Client: The target is a bacterial HIT domain-containing protein, possibly one domain of a longer chain. Where does the antibody Fv sit on it?

Target sequence: MENRDCFYCSKDQALESLMIEITKLNVSTLYLNKDQTHKGRCIIAFDRHVRELFQLKQEERYYFIEDISNVAKVLDQLFHPDKINFAIYGDLVSHLHIHVVPKVKDSPEWGEAFVNSPKSKKYLSQKNYDDLIHEIKIGLKQGGILNGLT

Starting Fv: VH: EVQLVESGGGVVQPGRSLRLSCAASGFTFSDYYMHWVRQAPGKGPEWVAVISAKFGITHSADSVKGRFTISRDNSFNTLYLQMNSLGPEDTAVYYCARPDDTRPGAGSPNLLAFWGQGTLVTVSS VL: QSVLTQPPSVSGAPGQRVTISCTGSSSNIGAGDGVHWYQQLPGRAPKLLIFDNNKRPSGVPDRFSGSKSGTSASLAITGLQTEDEAYYYCQSYDDDLKEVVFGGGTKVTVL

In silico complex, binder last:
């Protein structure tokens, strides 16, 4: 079900200002966060417009968790973080999405929740975004997640 | 055919530096993670470092962290290992290795399907 | 010492079966990543023999087989032949160390 006021549904300039689509997954879409203050931060948005985890059908929940787990494994093998943090919010954007954030012990936020909206943002060049996206796709292909991609 | 050829090994004194190279051919080098693995005489292999394909993200074993730097030049199809502050414990044959990602469902950057013949580094007074 | 433990040697007569154990922990073999095996002939680089616990690359005879249970893995060689005399190494990924880890190796001797 599509909602015109939701930028995940409309895929408008508001979405494009925040993140870059990497690829479609089983039941969700993977995005690279443009602010890379937390290196490797990705967002996984459920494909249809639902607000809460408990509104998913049983099979949708299963494949949503599989999508999240598969992306997290790729990020673990790419960045070798000390931990992956996961956060579902939705106060301002109710469309179900999850942040997937690699964390290292040297981070000032180790032991605490990561800062969701850092005051000092870190952007990459377009070439570096393109290379990082390609790298994540290579990792997903090696895991068998993107079978059938051309 | 996948070919990996290491070079740059030799005899060096403790505390010195050495740079290894691995020339790659027979595949699209820039699509693959690449590894260095070493093997001391009479011992099993020891993983040293990995570098991602395009973005160049690196990770090294704790035993070499801060002393060894893995790098690559995708325009010359070459993998490098810069080794600083060498000690006798670094004496080994050094191999470059490539993962195999052509097998269905096998998708691990840590499956080392292709190895070069290695280059010997001896750290001796 | 090596993170993964293998016996230093095993031996068998031609035609016999030998097995090589590879003992790890919950952070490596027990963490769910596949175990790989390598054969190393004298003076040669290691060569992939078994991947993802029990799968054979093209060109590897079916007398080589692998298995994994809990925190341990095993390589079996049936119909042992003189050319099987070599060193054999297991490999896993250790999720605590964030490193690829190998066993110390097992020399197979054909009597």
């Amino acid at each position: 079900m599509e909602n015109r006021d939701c930028f995940y549904c409309s895929k408008d300039q508001a979405l494009e200002s925040l993140m870059i689509e990497i690829t479609k997954l089983n039941v969700s879409t993977l995005y690279l966060n443009k602010d890379q203050t937390h290196k490797g931060r990705c967002i996984i948005a459920f494909d249809r417009h639902v607000r809460e985890l408990f509104q998913l059908k049983q099979e949708e929940r299963y494949y949503f968790i599989e999508d999240i787990s598969n992306v997290a494994k790729v990020l673990d093998q790419l960045f070798h973080p000390d931990k992956i943090n996961f956060a579902i919010y939705g106060d301002l954007v109710s469309h179900l999405h999850i942040h997937v954030v690699p964390k290292v012990k040297d981070s000032p936020e180790w032991g605490e929740a990561f800062v969701n909206s850092p005051k000092s943002k870190k952007y990459l060049s377009q070439k570096n975004y393109d290379d990082l996206i390609h790298e994540i796709k290579i990792g997903l292909k090696q895991g068998g997640i993107l079978n059938g991609l051309t | 055919e996948v070919q990996l050829v290491e070079s740059g090994g030799g005899v060096v004194q403790p505390g010195r530096s050495l740079r290894l190279s691995c020339a790659a051919s027979g595949f699209t080098f820039s699509d693959y993670y690449m590894h260095w693995v070493r093997q001391a005489p009479g011992k099993g292999p020891e993983w040293v470092a990995v570098i991602s394909a395009k973005f160049g993200i690196t990770h090294s074993a704790d035993s070499v962290k801060g002393r060894f730097t893995i790098s690559r030049d995708n325009s010359f199809n070459t993998l490098y290992l810069q080794m600083n502050s060498l000690g006798p414990e670094d004496t080994a044959v050094y191999y470059c290795a490539r993962p195999d990602d052509t097998r269905p469902g096998a998708g691990s950057p840590n499956l080392l399907a292709f190895w070069g013949q290695g280059t010997l580094v001896t750290v001796s007074s | 010492q090596s993170v993964l433990t293998q016996p230093p040697s095993v031996s068998g007569a031609p035609g016999q079966r030998v097995t090589i154990s590879c003992t790890g922990s919950s952070s490596n073999i027990g963490a769910g990543d596949g175990v790989h095996w390598y054969q190393q002939l004298p003076g040669r680089a290691p060569k992939l023999l078994i991947f993802d616990n029990n799968k054979r690359p093209s060109g590897v005879p079916d007398r080589f087989s692998g298995s994994k249970s809990g925190t341990s893995a095993s390589l079996a060689i049936t119909g042992l032949q003189t050319e099987d005399e070599a060193y054999y190494y297991c490999q896993s990924y250790d999720d605590d160390l964030k490193e690829v880890v190998f066993g110390g190796g097992t020399k197979v001797t054909v009597l």

Consultant: On a mostly helical surface spanning K73 to P81 and N128 to N147. Numbering is sequential along each chain; binder residues carry VH or VL, and unprefixed residues are the target's. All structures and effects on binding here are computed, not measured.

Client: The first trial is VL Y93→V in CDR-L3, where the tyrosine rests against Q77. What happens?

Consultant: Predicted binding is greatly reduced, and the complex has no reliable pose. Valine is probably too short to replace the ring against Q77.

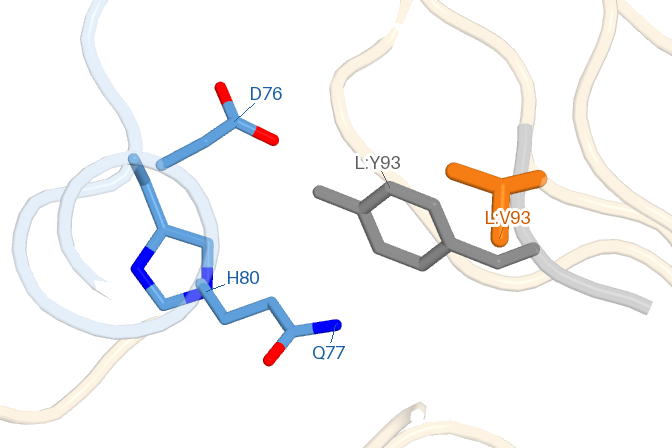
VL Y93→V near D76, Q77 and H80, with the old side chain gray, the new one orange and target residues blue. Dashes in these pictures mark polar contacts in a single prediction; the text follows the consensus of the predictions, so the two can differ.

Client: What about VH S52→F, A53→P, F55→N and G107→A together? The three CDR-H2 residues hydrogen-bond to E135, VH F55 also lies against N128, D131 and L132, and VH G107 makes a backbone bond with Q142.

Consultant: The variant scores far below the template, our best design so far, and cannot be placed confidently. Proline lacks a backbone NH and phenylalanine lacks serine's hydroxyl, so the hold on E135 may suffer, but no single mutation can be blamed.

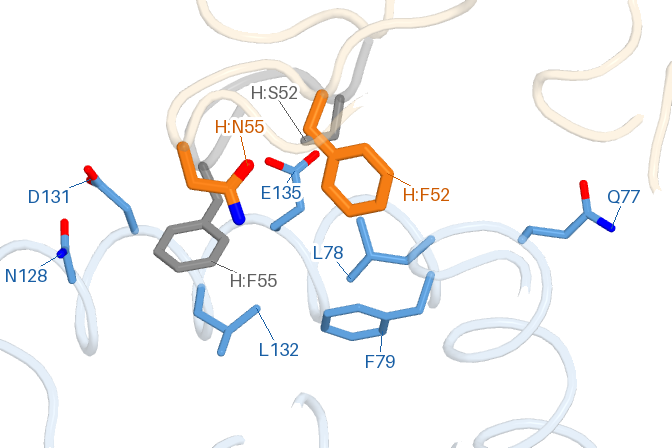
VH F55→N and S52→F, overlaid on the earlier pose near L78, F79, L132 and E135.

Client: In VH K54→R, the lysine lies against D131 and H134, and its backbone bonds to E135. How does arginine fare?

Consultant: Predicted affinity rises, and this becomes the template. Arginine keeps those contacts and adds a hydrogen bond to H134, plausibly through its longer reach and extra donors. VH Y33 also gains contact with L78.

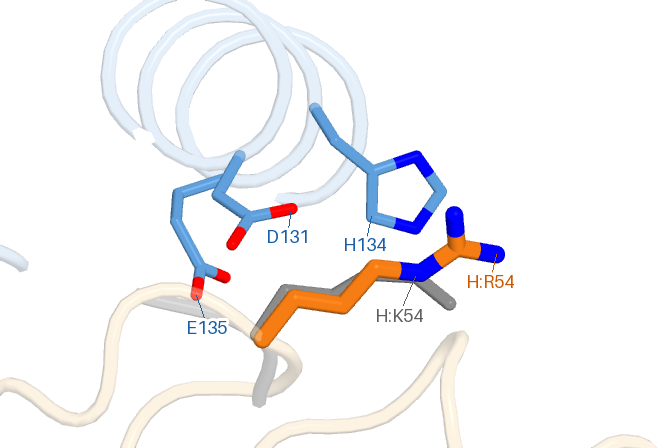
VH K54→R beside D131, H134 and E135.

Client: Next come VH R54→L, H59→T, G105→E and G107→W. The arginine has the contacts just described, the histidine leans on H80, and the CDR-H3 glycines graze the Q142 to G144 stretch.

Consultant: Predicted affinity falls steeply, with no dependable pose. Leucine's side chain cannot hydrogen-bond to H134, and replacing glycines may crowd the loop, though these effects cannot be separated.

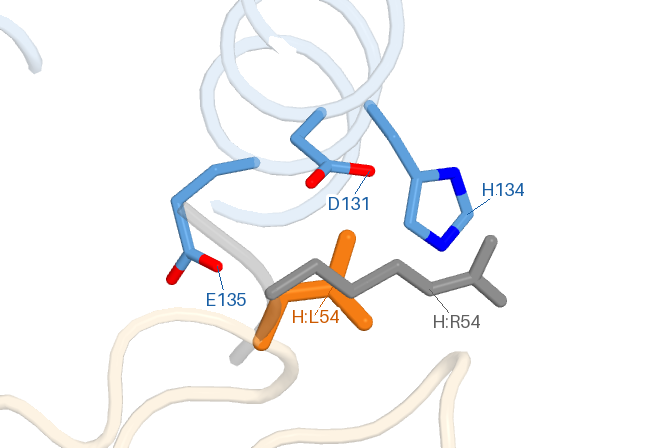
VH R54→L beside D131, H134 and E135.

Client: And VH P99→I and P109→A with VL D33→N and V100→A? VH P99 brushes Q142, VH P109 rests on Q77, VL D33 forms a salt bridge with K73, and VL V100 has no lasting contact.

Consultant: Predicted binding is improved, and all four enter the template. VH I99 packs against Q142, VL N33 hydrogen-bonds to K73, and neither alanine makes steady contact. VH H59 gains bonds to H80 and the L78 backbone, and VH Y33 reaches G139. VH N110 loses its bond to Q77, while VL D95 escapes the like charge of D76. Better packing and less repulsion may both help, but the credit belongs to the group.

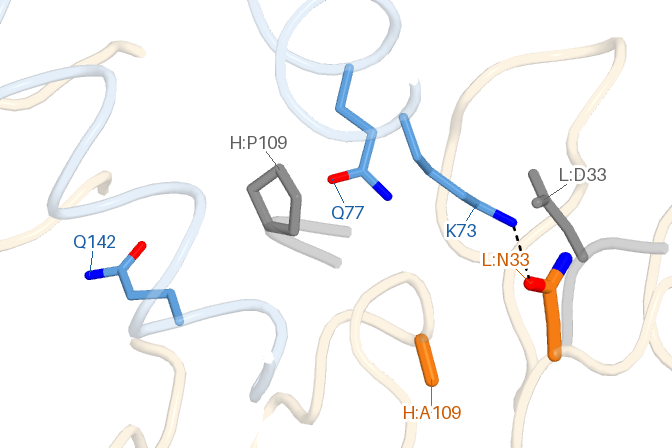
VL D33→N and VH P109→A with K73, Q77 and Q142.

Client: Consider VH D31→F, D101→G and S108→I with VL K98→T. VH D31 hydrogen-bonds to H134, VH D101 pairs with K141 and contacts Q142 and N147, and VH S108 skims K73 and G143. VL K98 pairs with D76 and contacts H80 and P81.

Consultant: That scores far below the template, and its placement is uncertain. Removing the binder's half of two salt bridges at once is a plausible cause.

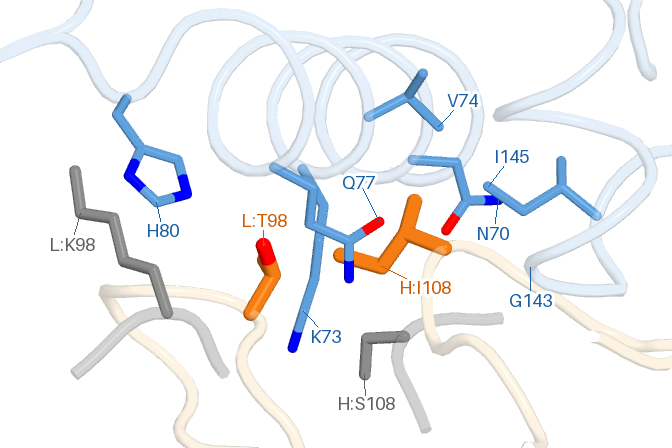
VL K98→T and VH S108→I, overlaid on the earlier pose near K73, Q77, H80 and G143.

Client: What does VH Y33→M do? This CDR-H1 tyrosine bonds to the E135 backbone and covers I138 and G139.

Consultant: Predicted binding is sharply reduced. Methionine merely grazes Q142, VH H59 loses both hydrogen bonds, and VL D95 loses a salt bridge with K73. The ring and hydroxyl seem to steady the wider interface in a way a flexible side chain cannot.

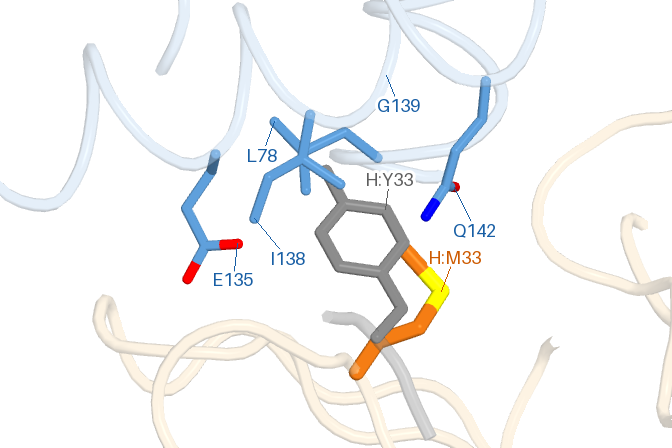
VH Y33→M among L78, E135, I138, G139 and Q142.

Client: Suppose we combine VH Y33→D, S52→H and A53→T with VL K98→L. The VH residues all bond to E135, and the lysine pairs with D76.

Consultant: Predicted affinity falls a long way, and no convincing pose emerges. Aspartate near E135 could be repelled, and leucine cannot pair with D76, but neither is tested alone.

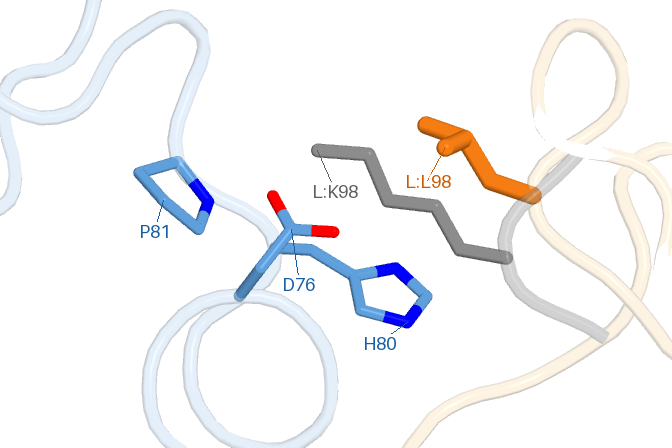
VL K98→L, overlaid on the earlier pose beside D76, H80 and P81.

Client: How about VH D31→E, S52→Y, I57→W and H59→D? In order, the originals bond to H134, bond to E135, pack against L78 and F79, and bond to L78 and H80.

Consultant: The combination scores far below the template, without a trustworthy pose. Two large aromatics may overfill the space around CDR-H2, although the other mutations could matter as much.

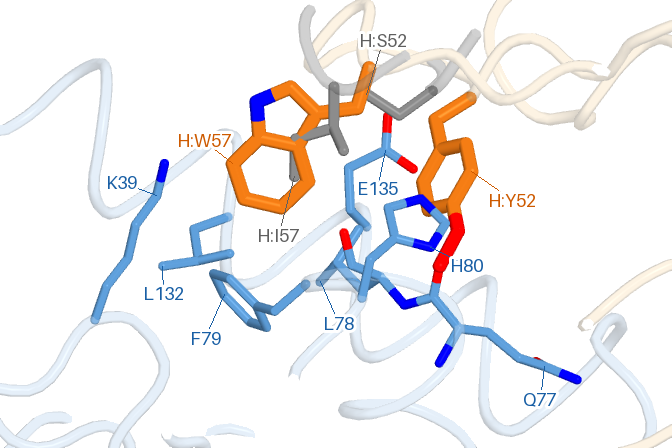
VH S52→Y and I57→W near L78, F79, H80, L132 and E135.

Client: VL D95→N changes the aspartate paired with K73. What follows?

Consultant: Predicted binding is reduced. Asparagine makes no lasting contact, and VL N33 loses its bond to K73 too. Since the shapes are similar, the negative charge is probably what holds that lysine in place.

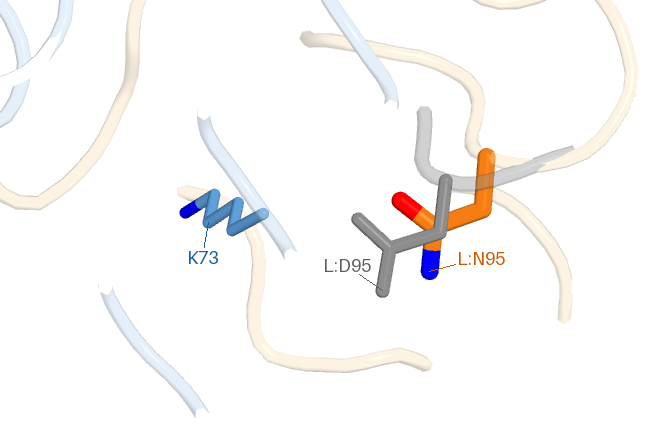
VL D95→N beside K73.

Client: And VH A53→G, where the alanine bonds to E135 through its backbone?

Consultant: Predicted affinity falls sharply. The bond survives, but three packing contacts go: VH Y33 with G139, VH F55 with D131, and VH D101 with Q142. Glycine's flexibility may loosen CDR-H2 and shift the fit.

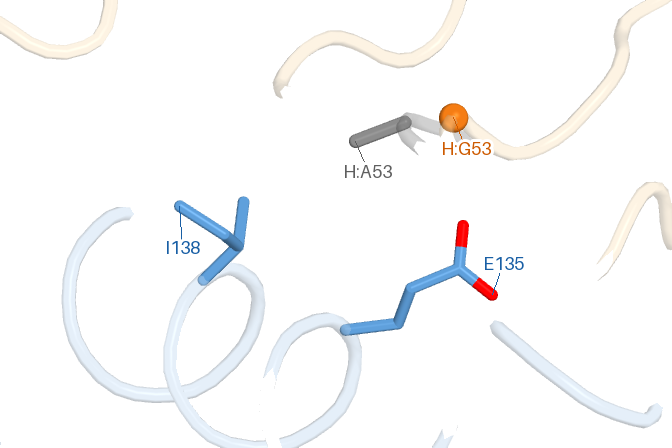
VH A53→G beside E135 and I138.

Client: What of VH S108→T in CDR-H3? The serine only skims K73 and G143.

Consultant: Predicted binding is essentially unchanged, so the template stays. Threonine just brushes Q142, and VH Y33 gains packing against E135. This peripheral position seems to have room for a methyl group.

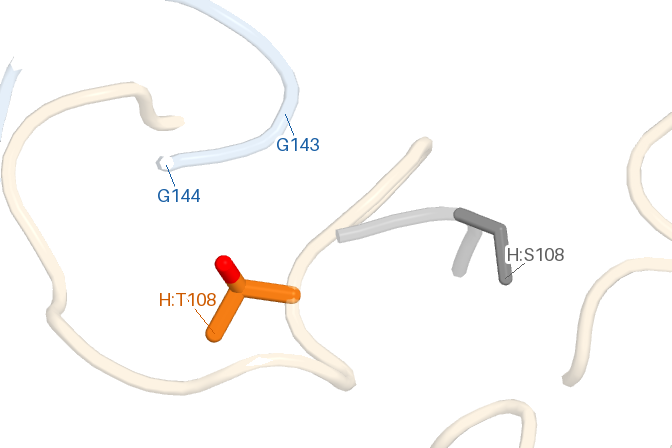
VH S108→T near G143 and G144, with the old binder overlaid on the new pose.

Client: In the same loop, VH T102→S alters a residue that grazes N147. Does it matter?

Consultant: It scores about level with the template and is not kept. Serine has no steady contact, and VH Y33 again picks up E135. The light touch on N147 probably contributes little.

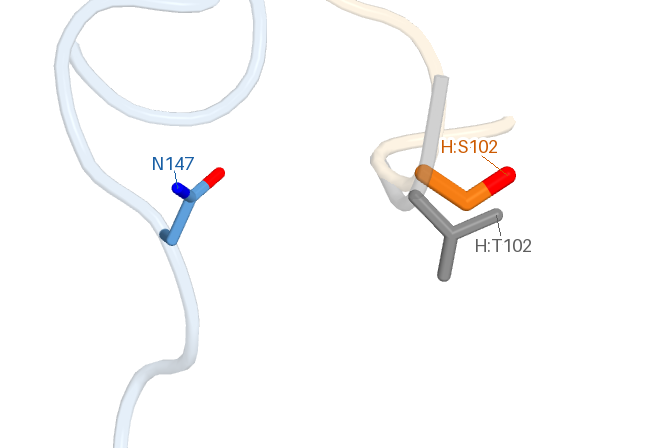
VH T102→S near N147.

Client: What happens with VL Y93→H, at the tyrosine resting against Q77?

Consultant: Predicted affinity holds about steady, and the tyrosine stays. Histidine keeps the packing and adds a hydrogen bond to Q77. VL E99 engages H80 and VH H59 reaches F79, but VH Y33 loses G139 and VH D101 stops packing against Q142. Taken with the valine result, this suggests a flat ring suits the position.

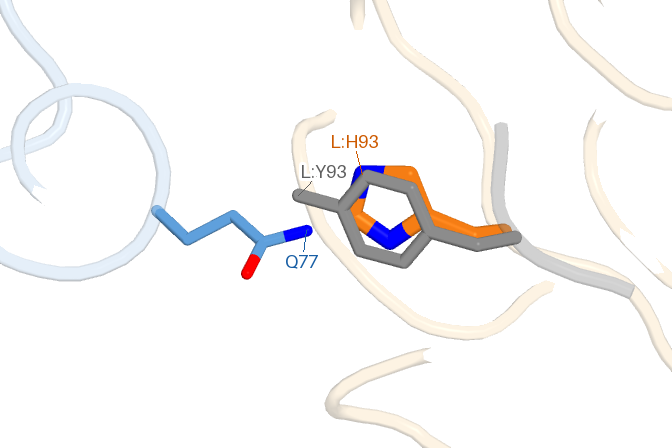
VL Y93→H beside Q77.

Client: And VH A53→L, again at the alanine whose backbone bonds to E135?

Consultant: Predicted binding is greatly reduced. Leucine keeps the bond and packs against E135 and I138, but VH Y33 loses its bond to E135 and its contacts with I138 and G139. The leucine apparently displaces the tyrosine. With glycine also scoring far lower, alanine looks the best-fitting size tried.

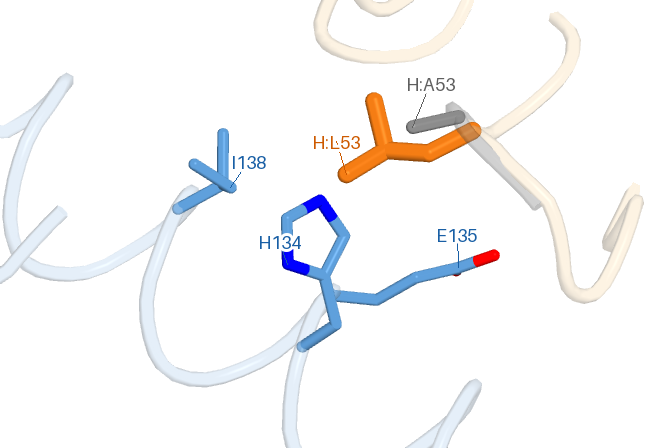
VH A53→L among H134, E135 and I138.

Client: How does VH D31→F fare alone, replacing the aspartate bonded to H134?

Consultant: It scores below the template, though less drastically than the earlier combination containing it. Phenylalanine packs against H134 without the hydrogen bond; VH Y33 gains packing against E135, and VH D101 loses its packing against Q142. H134 seems to prefer a polar partner here.

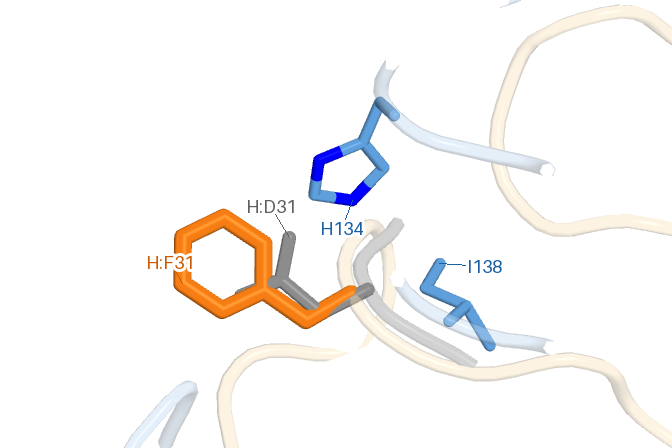
VH D31→F beside H134 and I138.

Client: Which design comes out best overall?

Consultant: The template carrying VH K54→R, P99→I and P109→A with VL D33→N and V100→A. It scores far above the starting design, with a confidently predicted interface.

Final Fv: VH: EVQLVESGGGVVQPGRSLRLSCAASGFTFSDYYMHWVRQAPGKGPEWVAVISARFGITHSADSVKGRFTISRDNSFNTLYLQMNSLGPEDTAVYYCARIDDTRPGAGSANLLAFWGQGTLVTVSS VL: QSVLTQPPSVSGAPGQRVTISCTGSSSNIGAGNGVHWYQQLPGRAPKLLIFDNNKRPSGVPDRFSGSKSGTSASLAITGLQTEDEAYYYCQSYDDDLKEAVFGGGTKVTVL

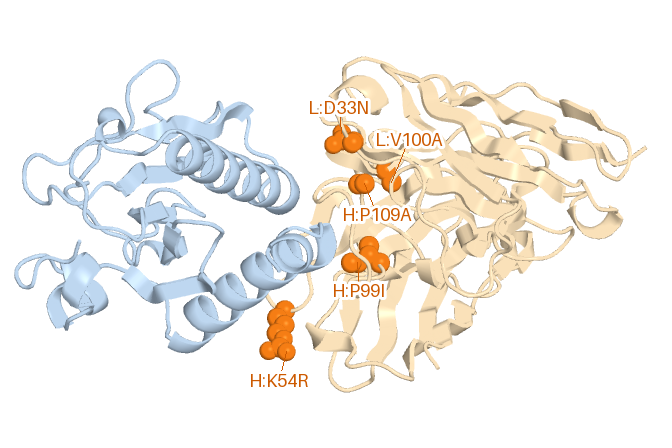
The final complex, with the target pale blue, the binder pale orange and side chains that differ from the start as orange spheres.

Client: So what does this target want from a binder?

Consultant: The predictions favor surrounding E135 with hydrogen bonds, from VH S52, the backbone of VH 53 to 55, and VH Y33, which also covers I138 and G139. They favor alanine at VH 53, polar partners for H134 at VH D31 and R54, an acid at VL 95 for K73, and a ring at VL 93 against Q77.

The best model also has hydrophobic packing from VH F55, I57 and I99, hydrogen bonds from VH H59, and salt bridges from VH D101 to K141 and VL K98 to D76, though these positions change only in combinations. Conservative swaps at VH 102 and 108 make little difference. The predictions argue against losing the rings at VH 33 and VL 93, neutralizing VL D95, shrinking or enlarging VH A53, and replacing several contact residues around E135 at once.